User: Which surface does this 94-residue minibinder cover on its target, the viral A-type inclusion protein from Nonlabens?

Target, possibly a single domain: MKKTLYLIAIALFTLIACKNDPTPEEVALQIQMESYDLLKSEAMKVHDEIMPKMGVLMELKGELVANENDNELSEIATAAENLKASHDAMMSWMQDYSEKFPYGEPTPETKEALDEKLPILEQEVKEIVQLKDRTMLAIENAQELLKK

Starting binder: SEKEEKFKKIVEEVTEDEKLKSELIGEYEKLVELSDEEVEDVLEMYKAKILEKELEKLKEENGGDLEKAEEQLVKVEKFLNKKFKELFDIVKGN

Predicted structure:
Amino acid sequence: MKKTLYLIAIALFTLIACKNDPTPEEVALQIQMESYDLLKSEAMKVHDEIMPKMGVLMELKGELVANENDNELSEIATAAENLKASHDAMMSWMQDYSEKFPYGEPTPETKEALDEKLPILEQEVKEIVQLKDRTMLAIENAQELLKK
Amino acid sequence: SEKEEKFKKIVEEVTEDEKLKSELIGEYEKLVELSDEEVEDVLEMYKAKILEKELEKLKEENGGDLEKAEEQLVKVEKFLNKKFKELFDIVKGN
Repeated sequence: MKKTLYLIAIALFTLIACKNDPTPEEVALQIQMESYDLLKSEAMKVHDEIMPKMGVLMELKGELVANENDNELSEIATAAENLKASHDAMMSWMQDYSEKFPYGEPTPETKEALDEKLPILEQEVKEIVQLKDRTMLAIENAQELLKK
Repeated sequence: SEKEEKFKKIVEEVTEDEKLKSELIGEYEKLVELSDEEVEDVLEMYKAKILEKELEKLKEENGGDLEKAEEQLVKVEKFLNKKFKELFDIVKGN
């Protein structure tokens, strides 16, 4: 009779599911993996927000230099330097990130790997968020000087 | 001139966007009269605008996968760096 075998199979499957409750260590690992994925997503989101500004950064620099005068020379030089620095820092961040977190590399699945990589990834996200703020400030500053 | 035709040929290699292509080709006569720093700034502006267009294209081609588009953009940027150095050399070289 096959009904008894079927009922035993269902019971075994149910017991396996109950025994598969995650340990505190497994929960912590899952949190690390989710944090890793969220940080990578945030890095790419912020990158996508900054890239449309790269042409404007260099365009504003050119406008500042073309409209330079003796009365504002140091302010114009500083603003031009900040625009260039923001542009260069963004290009450098993109290359550095690509080397450290290559596309297609799977999320690490061990505590040891995540303990090593998460602080590095956190720093990359912090840097690009700071680059976004710096970029927007450099643009606003340049636009204010050009109004005068 | 022979230099201007070489410049145009390279611009055609770096972008398919007709507006950017036309604008950059049109800059040639101005660029040859500018200082090295000014030429670098103008060329960097166009490279950045081309990269922006390429990013949008790569995002669409990869179904909105920003990570894949970013990796491909890094390769495009390396290619553009080489080509824009050639453009600079045509404008300011011997």

Reply: It covers a mostly helical face rich in methionine, including target M44, M51, M58, M91 and M94, with charges at target K40, D48 and K61. The binder's third and fourth helices lie against it. All structures and outcomes here are computed, with no affinity measured.

User: Binder K68 touches target Y103, while binder E77 touches target M94 and hydrogen-bonds to Q95. Is K68V+E77V something I'd regret ordering?

Reply: Probably; predicted binding gets far worse, with no reliable placement on the target. Valine cannot make that hydrogen bond, but either replacement could be responsible.

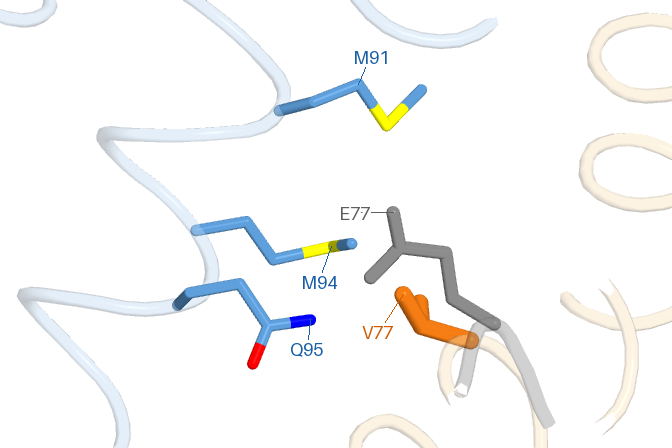
E77V overlaid on the earlier pose near target M91, M94 and Q95, with the old side chain gray, the new orange and the target blue. Here and below, any dashes link polar atoms that lie close in one sampled model; some don't hold up in repeat predictions, and the text doesn't count them.

User: Briefly: E77R alone, at that same contact, and binding?

Reply: It greatly impairs predicted binding, and no clear pose emerges. Arginine may be too long, or unsuitably charged, for the spot beside target Q95.

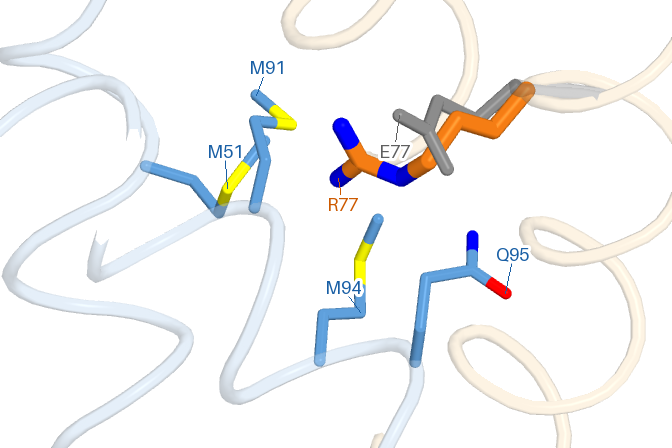
E77R overlaid on the earlier pose near target M91, M94 and Q95.

User: Binder E44, in helix three, touches target M58 and hydrogen-bonds to H87. Is E44W expected to enhance or reduce affinity?

Reply: It is expected to reduce it sharply, leaving the docking uncertain. Tryptophan may crowd the site while sacrificing a polar contact.

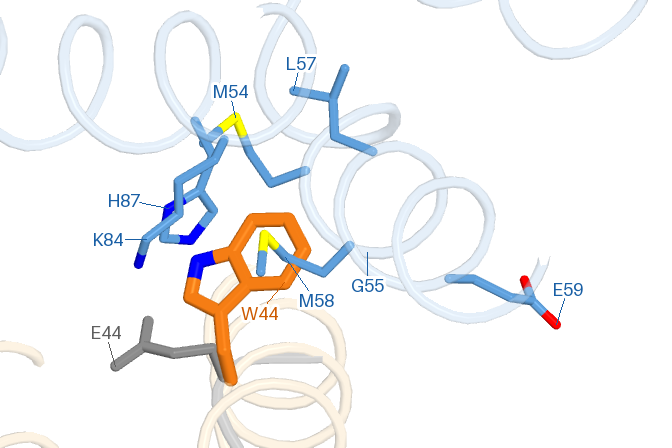
E44W overlaid on the earlier pose near target M58 and H87.

User: Binder E70, in helix four, rests against target M44 and H47. Rate E70F: helps, hurts, or neutral?

Reply: It helps greatly in the prediction. Phenylalanine keeps both contacts and adds target W93, M94, Y97 and S98, though binder L51 leaves target M91. The ring probably fills a largely hydrophobic pocket that suits a carboxylate poorly. This candidate becomes the current lead.

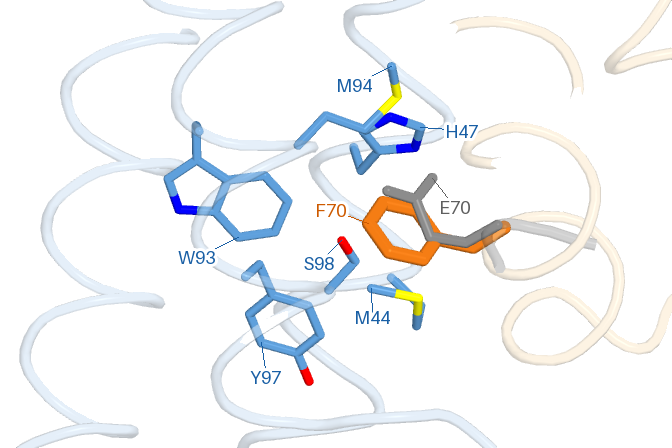
E70F among target M44, H47, W93, M94, Y97 and S98.

User: Binder E44 still meets target M58 and H87. Binder E67 forms a salt bridge with target K40 and touches M44 and Y103. Is E44Y+E67F worth synthesizing for tighter binding?

Reply: No, it is predicted to bind far worse than the current lead, without a settled pose. Another ring at binder position 44 may fit badly, or the salt bridge may be missed.

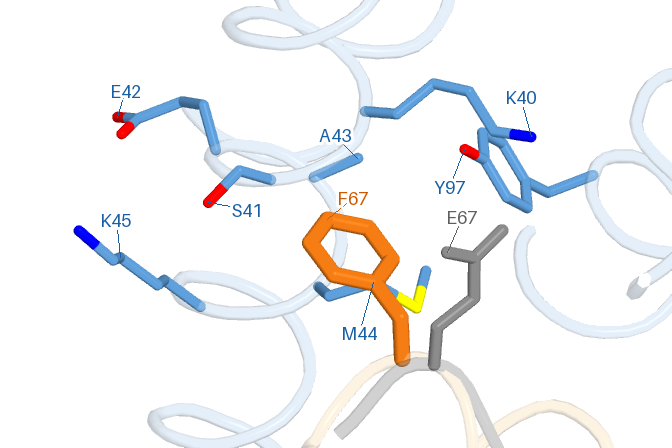
E67F overlaid on the earlier pose near target K40 and M44.

User: Suppose someone swaps in E77Q, where glutamate meets target M94 and Q95. Would that be an upgrade?

Reply: No, the prediction is more of a wash, so E77 stays. Glutamine touches both residues and hydrogen-bonds to the backbone of target M91, which binder L51 reaches again. Size and polarity seem to matter more here than negative charge.

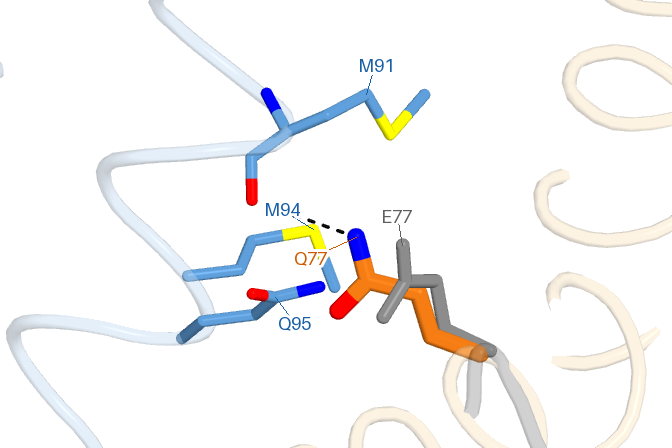
E77Q beside target M91, M94 and Q95.

User: Binder F70 sits in the pocket by target W93 and Y97. Would I regret ordering F70K?

Reply: Probably; modelled binding falls steeply, and the complex is poorly defined. Lysine presumably puts a charge back where a nonpolar ring fits better.

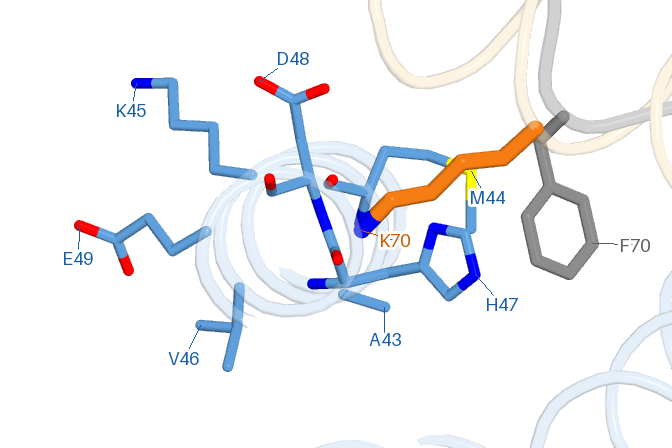
F70K overlaid on the earlier pose near target M44, H47 and D48.

User: Binder K59 forms a salt bridge with target D48, and binder D65, in a loop, just grazes target Y103. Briefly: K59N+D65W and binding?

Reply: The pair severely impairs computed binding and gives no trustworthy pose. Removing the charge pair is a plausible cause, but so is adding bulk to the loop.

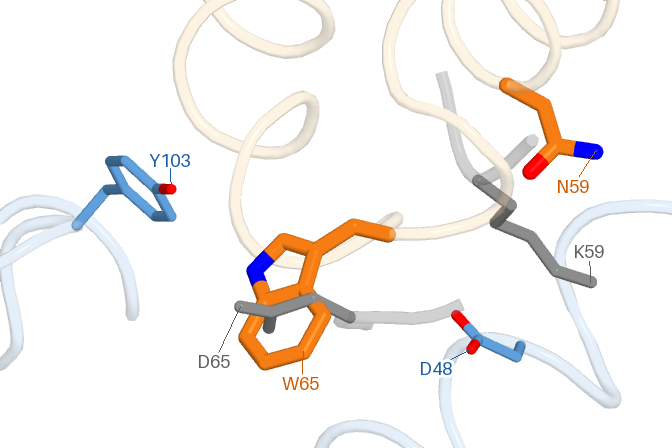
K59N+D65W with target D48 and Y103.

User: Binder E52 touches target P52, and binder F70 occupies its pocket. Should E52R+F70I enhance or reduce affinity?

Reply: The expectation is a large reduction, with the binding arrangement unresolved. Isoleucine may underfill the pocket, although the charge reversal could also contribute.

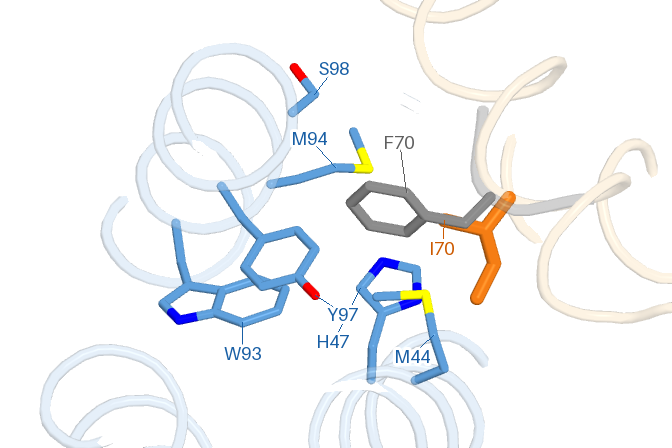
F70I overlaid on the earlier pose near target M44, W93 and Y97.

User: Binder A48, in helix three, lies against target M54. Does A48K help, hurt, or do neither?

Reply: It hurts predicted binding badly, and no convincing complex forms. A space suited to alanine's methyl group probably cannot hold a long, charged chain.

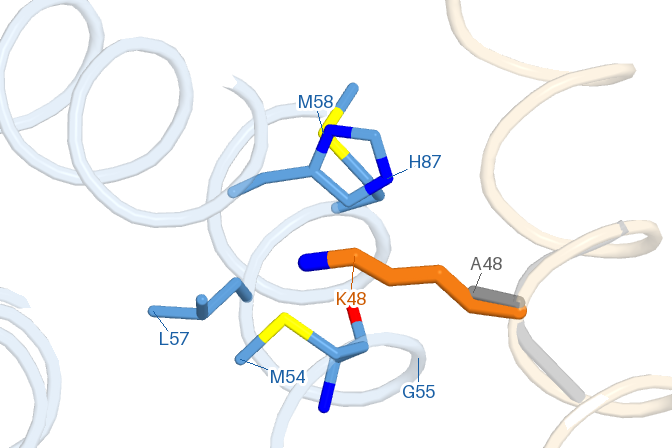
A48K overlaid on the earlier pose near target M54, G55 and M58.

User: Binder D41, in the same helix, touches target M58 and forms a salt bridge with K61. Is D41K worth making for tighter binding?

Reply: No, it is expected to bind far worse, and its placement is unreliable. Lysine would face target K61, likely turning attraction into repulsion.

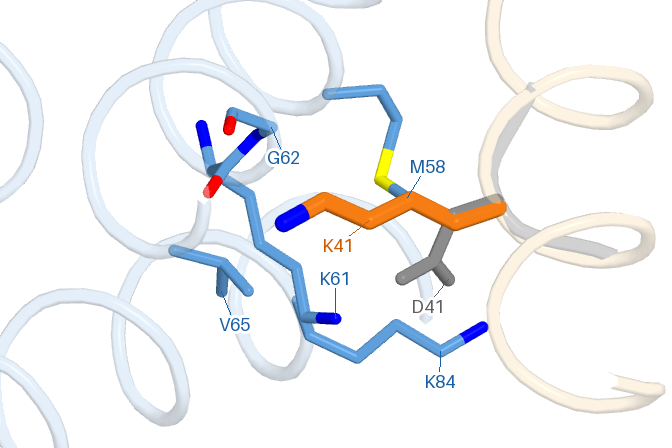
D41K overlaid on the earlier pose near target M58 and K61.

User: Binder E27 and E33, in helix two, make no lasting target contact. Would swapping in E27Q+E33K be an upgrade?

Reply: No, predicted binding is about the same, probably because the new residues do not engage the target either. The current lead still carries only E70F.

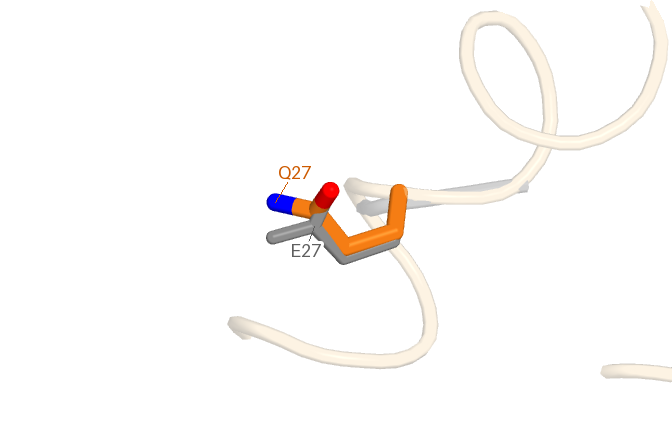
E27Q, with no target residue near enough to draw.

User: Binder D41 pairs with target K61, and binder V74, in helix four, touches target M94 and S98. Is D41Q+V74W an order I'd regret?

Reply: Probably; computed binding gets much worse, with no dependable pose. Tryptophan may be too large beside the pocket, but its effect cannot be separated from glutamine's.

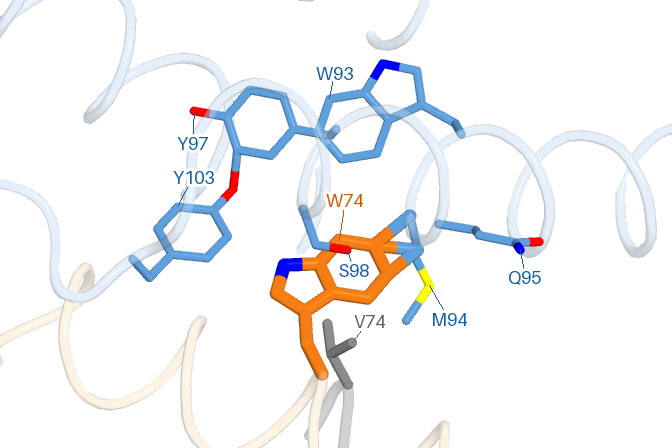
V74W near target M94, Y97, S98 and Y103.

User: Binder L55, in helix three, touches target M51, and binder E71, in helix four, touches target Y103. Briefly: L55Y+E71D and binding?

Reply: The pair improves predicted binding, and both join the current lead. Tyrosine keeps target M51, adds H47 and D48, and hydrogen-bonds to D48, while aspartate keeps target Y103. Binder K49, L51 and E52 gain contacts with target E59, M91 and the G55 backbone, respectively. Binder E37 loses its salt bridge to target K61, and binder D41 loses its close packing. Tyrosine's reach and hydroxyl may explain the gain, but neither replacement is tested alone.

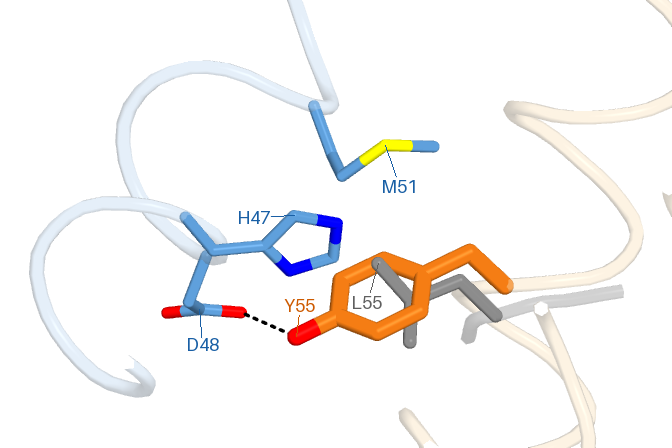
L55Y beside target H47, D48 and M51.

User: Binder D41 now has just its salt bridge to target K61, and binder V74 touches only target S98. How does D41F+V74I rate?

Reply: Neutral in the prediction, so neither is kept. Phenylalanine lies against target M58, K61 and G62, and isoleucine reaches target M94 and S98. The added packing may offset the lost salt bridge.

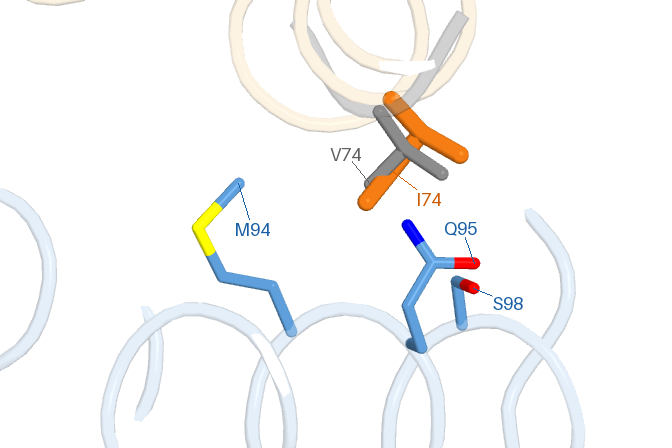
V74I beside target M94, Q95 and S98.

User: Binder L66, in helix four, touches target M44 and D48, near the pocket holding binder F70. Is L66R+F70W worth synthesizing for tighter binding?

Reply: No, it is predicted to bind far worse. Arginine forms a salt bridge with target D48 but loses leucine's packing, and binder K59 loses its own bridge there. Tryptophan hydrogen-bonds to target H47 but gives up M94 and S98. The new polar contacts may not repay the poorer fit, though the blame cannot be divided.

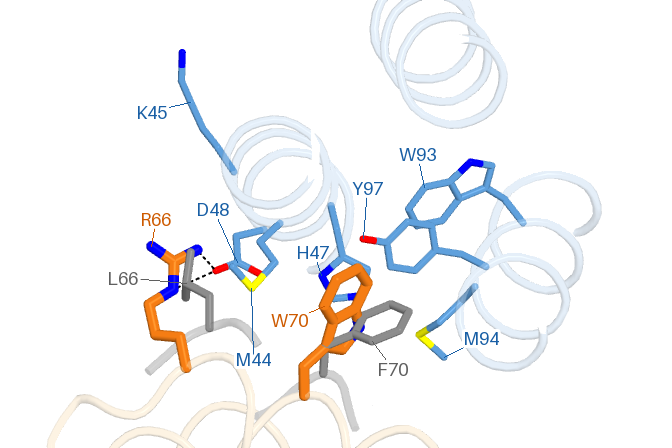
L66R+F70W near target M44, H47, D48, W93 and Y97.

User: Which candidate ranks highest, and what does this target want from a binder?

Reply: The best carries L55Y+E70F+E71D and is predicted to bind far better than the start.

Its sequence: SEKEEKFKKIVEEVTEDEKLKSELIGEYEKLVELSDEEVEDVLEMYKAKILEKEYEKLKEENGGDLEKAFDQLVKVEKFLNKKFKELFDIVKGN

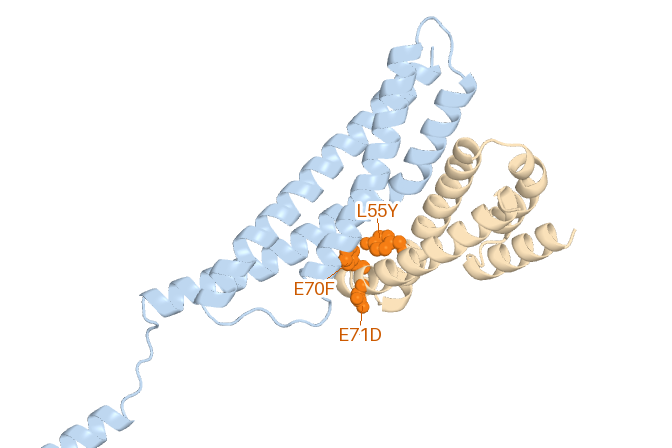
The final complex, with the target pale blue, the binder pale orange and side chains differing from the start as orange spheres.

The predictions most clearly favor phenylalanine at binder position 70, in the pocket lined by target M44, H47, W93, M94 and Y97. They also favor binder Y55, reaching target D48 and M51, together with binder D71 beside target Y103.

Around that core, they favor a small residue at binder position 48, glutamate or glutamine at 77, and probably a modest aliphatic side chain at 74. Keeping binder L66 and the salt bridges from binder K59 and E67 to target D48 and K40 looks prudent, though that evidence comes from paired replacements.

On the binder, the predictions argue against positive charge at 41, 48, 70 or 77, and against large rings at 44 and possibly 74.